How do you get a protein to hold on to the side of a helix when that surface offers charged, polar and greasy groups all within a few turns? Each polar group we cover gives up its water and needs a partner in return, while the greasy ones need a matching shape. That is the problem posed by our target, a WXG100 family type VII secretion target from Actinomycetota.

Here is the target: MAMGTDVVQVDFAKLAQAAGDLDALSRTLQGHLDQLRGDVKPLRDLWVASGSEAAASWDKADHDLQNLIDGLSFYAKDFGARTQTAMETQQRGEVSRSSMFA

And here is our starting binder, a nanobody: QVQLQESGGGLVQSGGSLRLSCAASRNIFVAYDMGWYRQAPGNQRELVASISIGGTTTYVDSVKGRFTISRDIAENTVYLQMNSLNPEDTAVYYCKGSFPSSSGFETYWGKGTQVTVSS

This is the structural model for those sequences.
């Protein structure tokens, strides 16, 4: 999101919604990875028994995919928390300015 | 780019404890994997412990039960609590971090911190 002009107002509600959508996507991707793990398990057992390097390749891919999903969840939650803090700070400033006219 | 800074190394008597810390420079991205490796003179560098962004840990067998890895994800910091140290633990300990890059993941290493365990 580009910031830098006095005429541009940050839409905190849309940013919060995007963060929530990304967190939900991470949970969907986790479900898919869990299903894939279940589907691959019998093949992985065969690969181990036959001495195939495919088991090690799968283990690396599995680890990397889990990291990406966990990273997405972390970034979504961290960005959402920072967005909430920024919104609350702006709202407190607006209340203070409004009280000057009472 | 990313810079890793180790601290907490030093000289300790056998049976003692040390806590290593490693912080990454500020970055838009946090590390996916962070960990500790060690290298004694005449040996290859070996994994000691690693921890993923999801909290999954791996330890080399020789340190299980004695060493504990933990991390603060938001601060890009990893810790190694080393208990019941013995002279075989003497080595230079290196921090490793795996970070996203435009070409996938990039690995960064710290400069190392000396751990010396006297008998």
């Amino acid at each position: 999101m580009a910031m830098g002009t006095d005429v541009v107002q940050v839409d905190f509600a849309k940013l919060a919604q995007a963060a929530g959508d990304l967190d939900a996507l991470s949970r969907t991707l986790q479900g898919h990875l869990d299903q894939l793990r279940g589907d691959v398990k019998p093949l992985r057992d065969l690969w181990v028994a036959s001495g195939s390097e495919a088991a090690a390749s799968w283990d690396k891919a599995d680890h990397d995919l889990q990291n990406l999903i966990d990273g997405l969840s972390f970034y979504a939650k961290d960005f959402g928390a920072r967005t909430q803090t920024a919104m609350e700070t702006q709202q407190r400033g607006e209340v203070s300015r409004s009280s000057m006219f009472a | 780019q990313v810079q890793l800074q180790e601290s907490g190394g030093g000289l300790v008597q056998s049976g003692g404890s040390l806590r290593l810390s490693c912080a990454a420079s500020r970055n838009i991205f946090v590390a996916y994997d962070m960990g500790w490796y060690r290298q004694a003179p005449g040996n290859q560098r070996e994994l000691v412990a690693s921890i993923s962004i999801g909290g999954t840990t791996t330890y080399v067998d020789s340190v299980k039960g004695r060493f504990t890895i933990s991390r603060d994800i938001a601060e890009n910091t990893v810790y190694l609590q080393m208990n019941s140290l013995n002279p075989e633990d003497t080595a230079v300990y290196y921090c490793k971090g795996s970070f996203p890059s435009s070409s996938g993941f990039e690995t960064y290493w710290g400069k190392g911190t000396q751990v010396t365990v006297s008998s």

Numbering runs sequentially along each chain, with no antibody scheme. All the structures and effects you will hear about are computed, with the outcomes judged at the modelled interface, and none is measured. Substitutions are always in the binder, and each mutant is compared with the parent, meaning the best design so far.

We begin in CDR1, with tyrosine 32 to glycine and aspartate 33 to lysine. Tyr32 rests against the target's Asn67 and Leu68, while Asp33 hydrogen bonds to its His63 and Asn67. What this pair does, basically, is cut predicted binding drastically. No reliable pose emerges, perhaps because we remove a ring and reverse a charge in the same small patch.

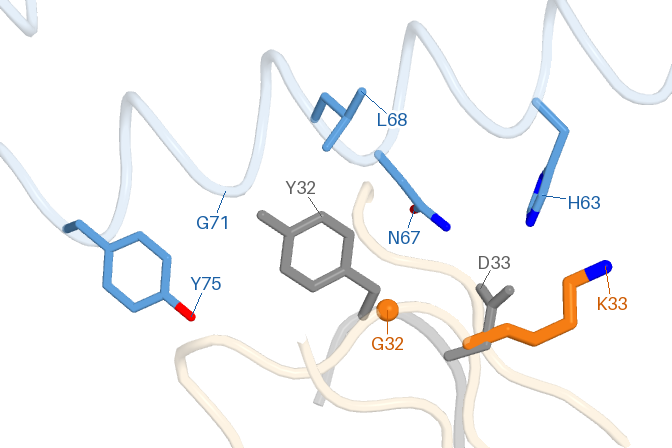
Tyrosine 32 to glycine and aspartate 33 to lysine, overlaid on the parent's pose, with old side chains gray, new ones orange and the target's His63, Asn67 and Leu68 blue. Throughout, dashed lines are the polar contacts of just the one model drawn; the text goes by what most predictions agree on, which may be fewer bonds.

Now take serine 52 to leucine and isoleucine 53 to serine, in CDR2. Ser52 grazes the target's His63 and Asn67, and Ile53 lies against its Asn67 and Asp70. Should the binder carry both, its predicted affinity will fall steeply. The complex cannot be modelled with confidence. Crowding at 52 or lost packing at 53 could each be responsible.

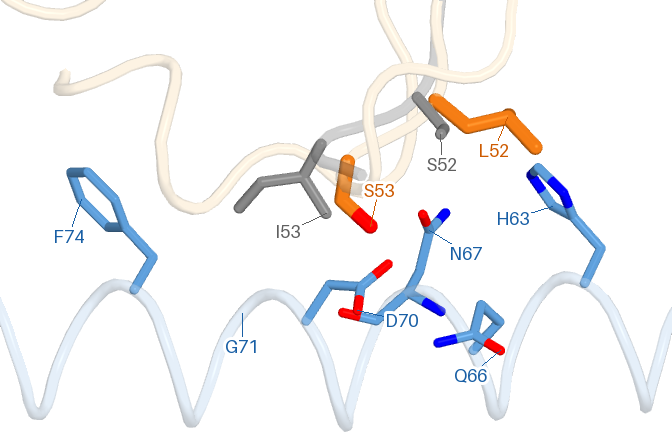
Serine 52 to leucine and isoleucine 53 to serine, overlaid on the parent's pose near the target's His63, Asn67 and Asp70.

Next come phenylalanine 29 to isoleucine in CDR1 and proline 100 to leucine in CDR3. Phe29 only brushes the target's Tyr75, and Pro100 has no lasting contact. On the matter of this pair, predicted binding suffers badly. We get no trustworthy pose, and such sparse contacts do not explain why.

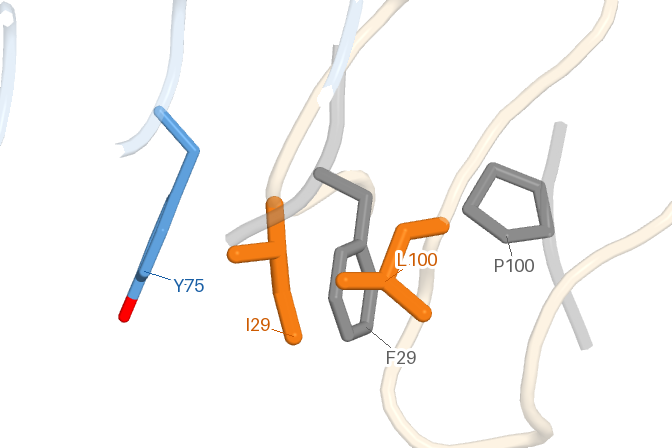
Phenylalanine 29 to isoleucine and proline 100 to leucine, with the target's Tyr75.

Consider isoleucine 53 to leucine with glycine 54 to alanine. Ile53 sits on the target's Asn67 and Asp70, and Gly54 skims that same aspartate. Predicted affinity for this mutant is severely compromised, and its placement is uncertain. These look like mild substitutions, but one moves a side-chain branch and the other restricts the backbone, and either might upset a tight loop.

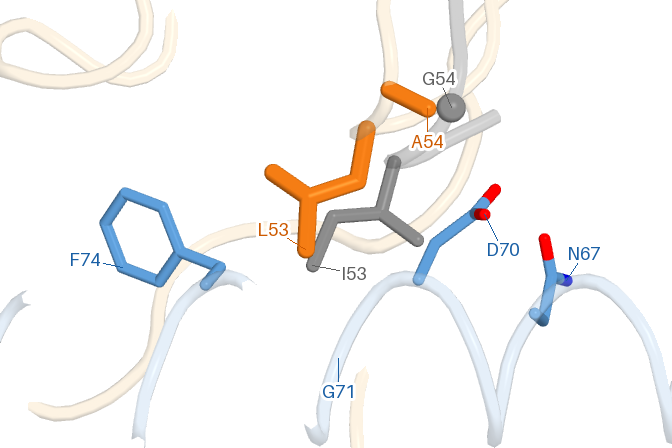
Isoleucine 53 to leucine and glycine 54 to alanine, with the target's Asn67, Asp70 and Phe74.

Then we have tyrosine 32 to phenylalanine and serine 52 to tyrosine. Tyr32 covers the target's Asn67 and Leu68, while Ser52 lightly touches its His63 and Asn67. As for these, the binder ends up binding far worse in the prediction, with no convincing pose. A large ring may not fit at 52, though we cannot separate that from the hydroxyl lost at 32.

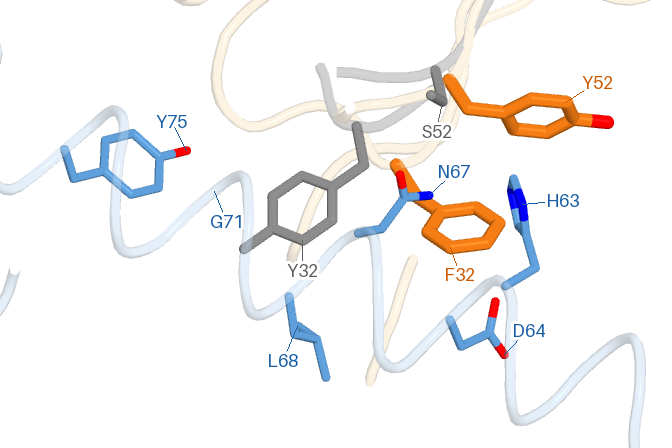
Tyrosine 32 to phenylalanine and serine 52 to tyrosine, overlaid on the parent's pose near the target's His63, Asn67 and Leu68.

Let's look at serine 52 to glycine alone, again at that light contact with the target's His63 and Asn67. What it does is boost predicted binding, and this mutant becomes the parent. Gly52 hardly touches the target, but the pose shifts. The binder's Tyr32 now hydrogen bonds to the side chain of Asn67 and the backbone of Asn67 and Leu68. Meanwhile the binder's Asp33 loses its bond to His63, and its Ile53 comes off Asn67. Removing a side chain probably lets the binder settle more favorably against the helix.

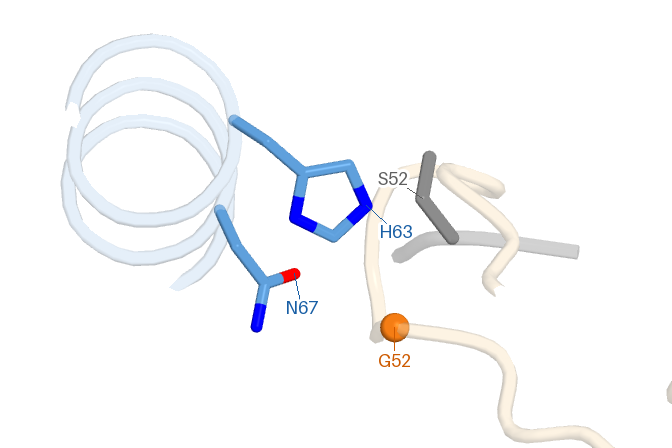
Serine 52 to glycine, with the target's His63 and Asn67.

Now we make tyrosine 32 to histidine and, in CDR2, threonine 58 to leucine. Besides those new hydrogen bonds, Tyr32 packs against the target's Asn67, Leu68, Gly71 and Tyr75. Thr58 hydrogen bonds to its His63. With both substitutions, affinity is expected to rise, and we carry both forward. His32 still bonds to Asn67, and Leu58 spreads across the target's Asp59, Lys60 and His63. The binder's Thr56 picks up the bond to His63 and leans on Gln66 and Asn67. Charged side chains have hydrocarbon stems that a leucine can cover, which may help, though the credit belongs to the pair.

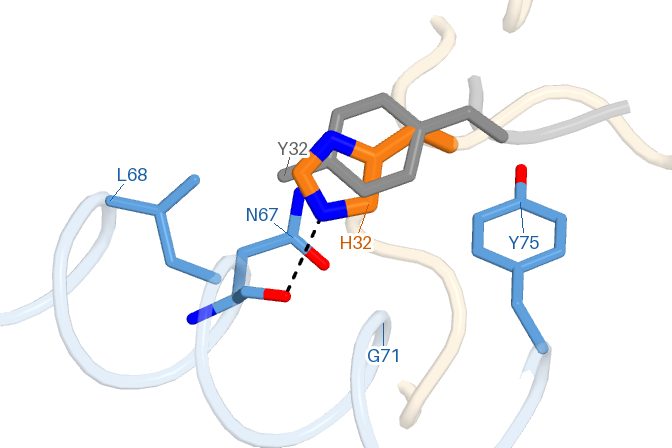
Tyrosine 32 to histidine, with the target's Asn67, Leu68, Gly71 and Tyr75.

Our next mutant has alanine 31 to methionine in CDR1 and glycine 54 to tyrosine. Ala31 grazes the target's Tyr75, and Gly54 its Asn67 and Asp70. Here predicted binding suffers heavily, and no dependable pose is found. Both substitutions add bulk, and a light contact need not mean there is room to spare.

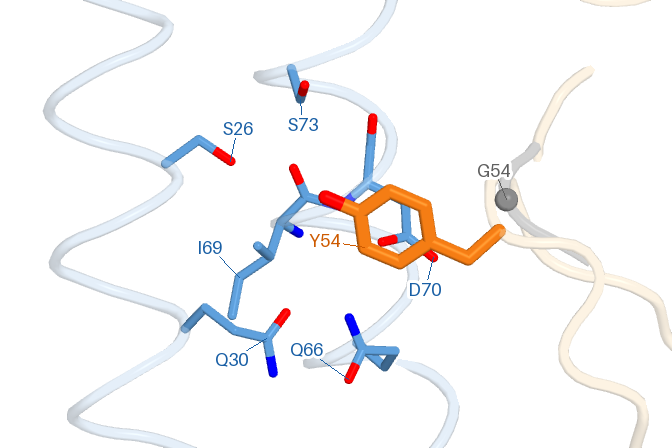
Glycine 54 to tyrosine, overlaid on the parent's pose near the target's Gln66, Ile69, Asp70 and Ser73.

Over in CDR3, take phenylalanine 105 to lysine. In this parent, Phe105 lies against the target's Tyr75. The computed affinity is badly compromised. Lys105 finds no stable contact, and the binder's His32 loses its backbone hydrogen bond to the target's Asn67. A flexible, charged chain is presumably a poor stand-in for a nonpolar ring.

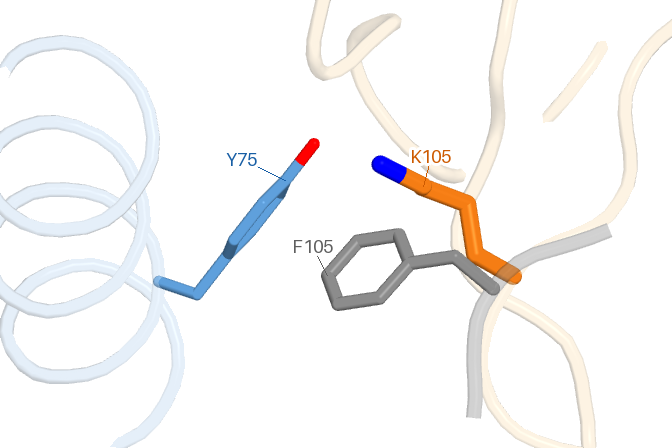
Phenylalanine 105 to lysine, with the target's Tyr75.

What about leucine 58 to threonine with phenylalanine 105 to leucine? Leu58 covers the target's Asp59, Lys60 and His63, and Phe105 its Tyr75. The binder ends up with weaker predicted binding. Thr58 regains its hydrogen bond to His63, but Leu105 makes no lasting contact. At the target's Asn67, the binder's Asp33 gains a bond while His32 and Ile53 lose theirs. The packing lost at both substituted positions probably outweighs the gains.

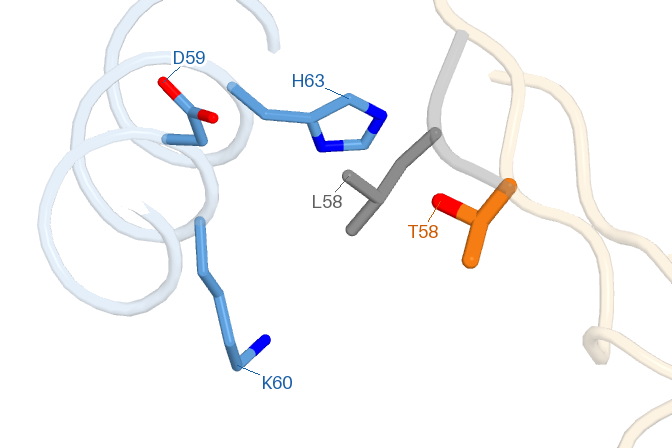
Leucine 58 to threonine, with the target's Asp59, Lys60 and His63.

Now phenylalanine 105 to histidine puts a different ring where Phe105 meets the target's Tyr75. What this does, in the model, is reduce binding. His105 does not hold the contact, which suggests that being aromatic is not enough, and that phenylalanine's size and nonpolar face matter.

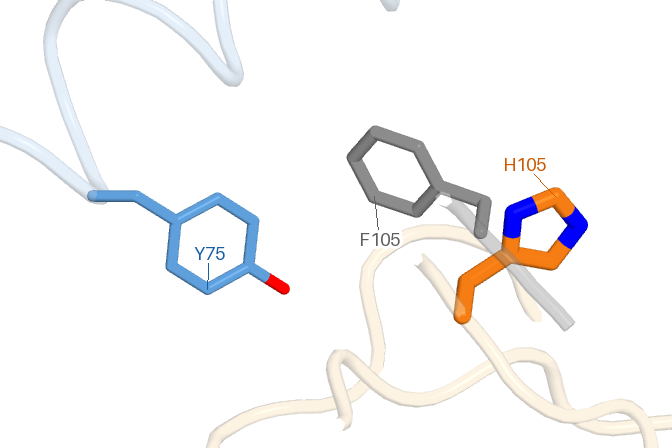
Phenylalanine 105 to histidine, with the target's Tyr75.

Back in CDR2, we have glycine 52 to glutamate, where Gly52 just skims the target's His63 and Asn67. Should the binder carry this substitution, its predicted affinity will drop sharply. There is no credible pose. Space looks like the common issue at 52, and a negative charge near the target's Asp70 may add to the trouble.

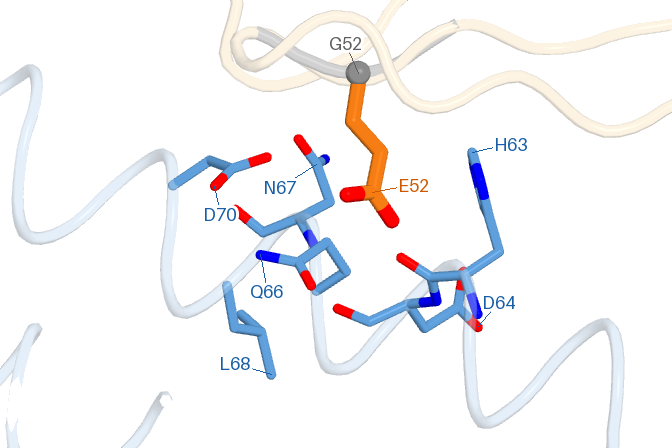
Glycine 52 to glutamate, overlaid on the parent's pose near the target's His63, Asp64, Asn67 and Asp70.

Next are histidine 32 to leucine and, in CDR2, serine 50 to asparagine. His32 hydrogen bonds to the target's Asn67 and packs on Asn67, Leu68 and Tyr75, while Ser50 scarcely reaches its His63. With this pair, predicted binding improves, and we have a new parent. Leu32 packs against Asn67 and Leu68 and keeps the backbone bond to Tyr75. Asn50 rests on His63 and hydrogen bonds to both His63 and Asn67, although the binder's Ile53 and Thr56 lose their bonds to that polar pair. It looks like a division of labor, with the amide serving the polar groups and leucine suiting the greasy neighbor, but neither substitution is tested alone.

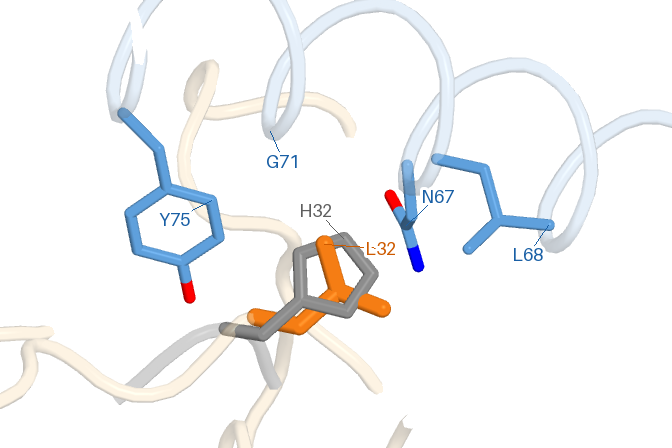
Histidine 32 to leucine, with the target's Asn67, Leu68, Gly71 and Tyr75.

Take glycine 52 to asparagine with leucine 58 to histidine. Gly52 lies lightly by the target's His63 and Asn67, and Leu58 covers its Asp59, Lys60 and His63. Predicted affinity is greatly compromised. Asn52 does hydrogen bond to the target's Asn67 and Asp70, and the binder's Phe105 gains contact with Asp64. But His58 has no steady partner, and the binder's Leu32 loses its hold on Asn67, Leu68 and Tyr75. New hydrogen bonds seem a poor trade for so much lost packing.

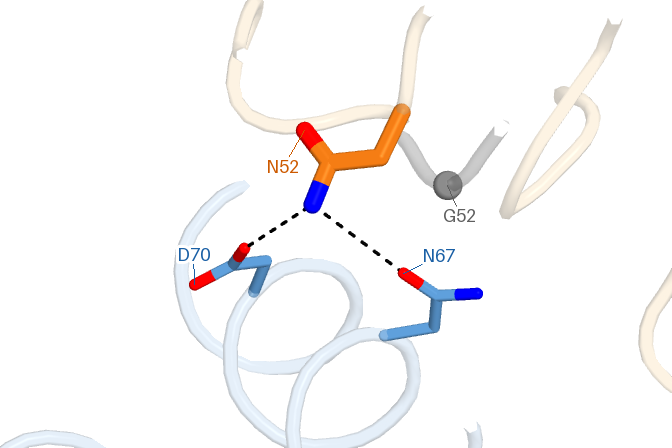
Glycine 52 to asparagine, with the target's Asn67 and Asp70.

Now we try glycine 54 to valine, where Gly54 brushes the target's Asp70. As for this one, the binder is predicted to bind much worse. The pose shifts, and Val54 makes no stable contact. The binder's Leu32, Thr56 and framework Ile73 come away from the target's Asn67, His63 and Phe74, respectively. This single substitution suggests that the loop needs glycine's small size or backbone freedom, which fits the paired mutants at 54 too.

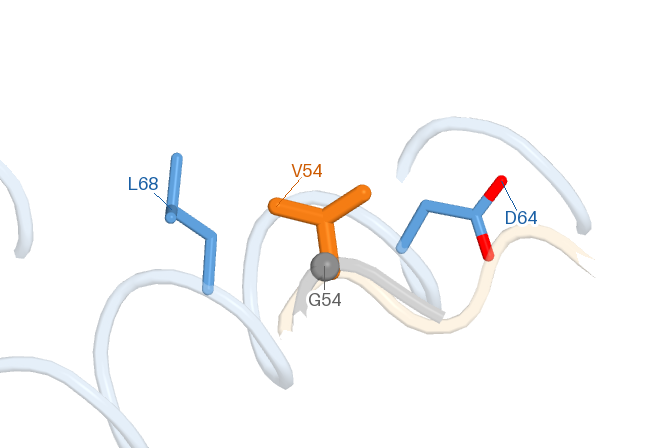
Glycine 54 to valine, with the parent laid onto the new pose and the target's Asp64 and Leu68 drawn.

Here are leucine 32 to phenylalanine and isoleucine 53 to threonine. Leu32 sits on the target's Asn67 and Leu68, and Ile53 now spans its Asp70, Phe74 and Tyr75. What the two do is weaken predicted binding dramatically, leaving no reliable pose. Tyrosine and histidine both fit at 32 in earlier parents, so a ring as such is an unlikely culprit. A smaller, polar residue against the target's aromatic pair is a plausible one, though unproven.

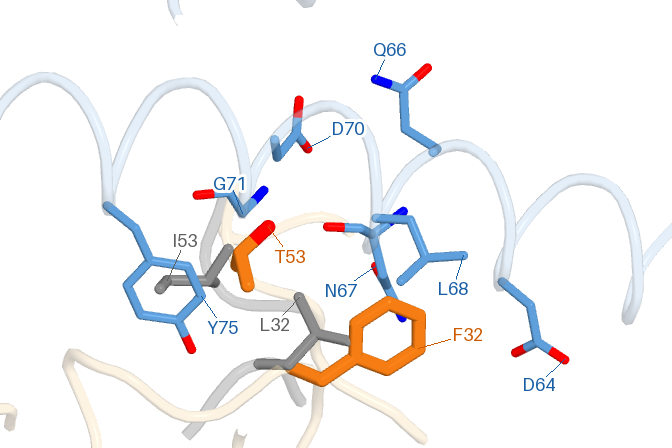
Leucine 32 to phenylalanine and isoleucine 53 to threonine, overlaid on the parent's pose near the target's Asn67, Leu68, Asp70 and Tyr75.

We return to proline 100 to leucine, this time alone, and in a parent where Pro100 touches the target's Tyr75. Should the binder carry it, its predicted affinity will hold roughly steady, so we keep the parent. Leu100 loses that contact, and the binder's Asn50 loses its bond to the target's Asn67, apparently at little cost. That casts suspicion on position 29 in our earlier pairing, although the parent differs.

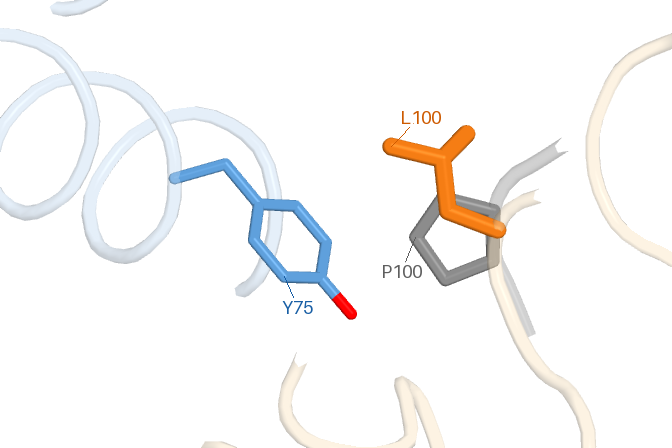
Proline 100 to leucine, with the target's Tyr75.

Then come isoleucine 51 to phenylalanine and glycine 54 to arginine, both in CDR2. Ile51 grazes the target's His63, and Gly54 its Asp70. On the matter of these two, predicted binding suffers severely, and the binder cannot be placed with confidence. You might picture a salt bridge from arginine to that aspartate, but the loop probably cannot accommodate a side chain at 54, and the ring at 51 may contribute as well.

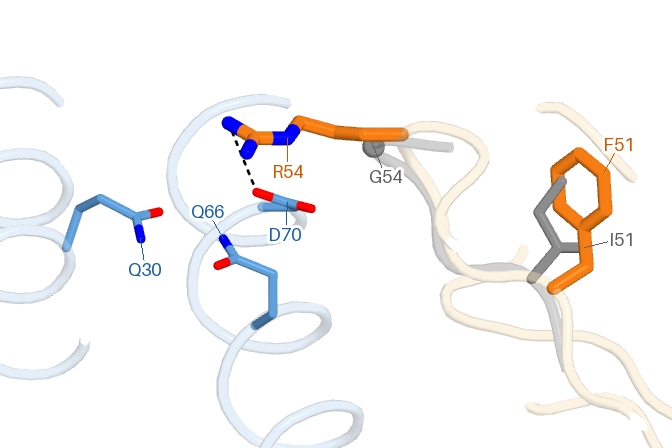
Isoleucine 51 to phenylalanine and glycine 54 to arginine, with the target's Gln30, Gln66 and Asp70.

Consider isoleucine 53 to asparagine with phenylalanine 105 to tyrosine. Ile53 lies across the target's Asp70, Phe74 and Tyr75, and Phe105 against its Leu68 and Tyr75. Computed affinity is deeply compromised, and no convincing pose appears. Both substitutions bring polar groups to largely greasy contacts, where shedding water may go unrewarded.

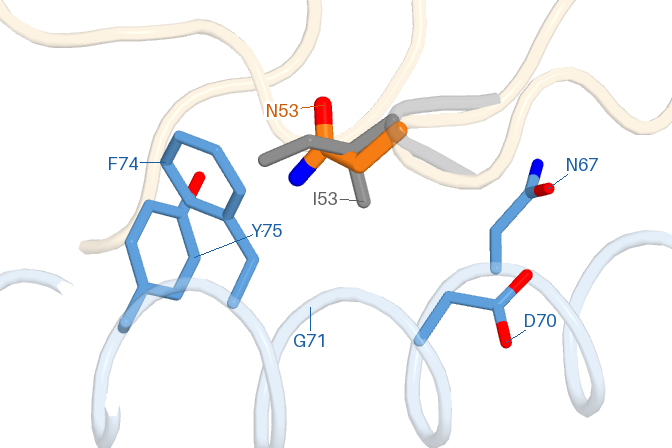
Isoleucine 53 to asparagine, overlaid on the parent's pose near the target's Asp70, Phe74 and Tyr75.

So the best design overall is the parent carrying Leu32, Asn50, Gly52 and Leu58. It is predicted to bind far better than our starting nanobody, and its interface is modelled with confidence.

Here is its sequence: QVQLQESGGGLVQSGGSLRLSCAASRNIFVALDMGWYRQAPGNQRELVANIGIGGTTLYVDSVKGRFTISRDIAENTVYLQMNSLNPEDTAVYYCKGSFPSSSGFETYWGKGTQVTVSS

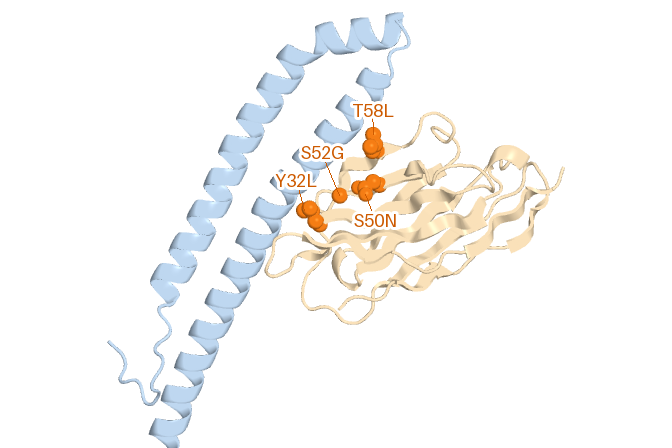
The whole final complex, with the target pale blue, the binder pale orange and the side chains that differ from the start as orange spheres.

What, then, does this target want from a binder? Over its Leu68, Phe74 and Tyr75, the predictions favor nonpolar side chains, supplied by the binder's Val30, Leu32, Ile53, Ile73 and Phe105, with backbone hydrogen bonds from 30 and 32 to Tyr75. At the target's His63 and Asn67, they favor a hydrogen bonding partner such as Asn50, with the binder's Thr56 packed alongside. Around the target's Lys60, they favor hydrocarbon cover from Leu58 and the framework's Leu47. The binder's Pro100 also meets Tyr75 but appears replaceable.

The predictions argue against adding side chains at the binder's 52 and 54, where glycine does best, and against trading Phe105 for something smaller or more polar. They also favor keeping Ile53, although that evidence, like the case for Leu32, Asn50 and Leu58, comes from paired substitutions. Above all, they favor leaving CDR2 room to sit close to the helix, and they warn against buying a hydrogen bond at the price of the packing around it.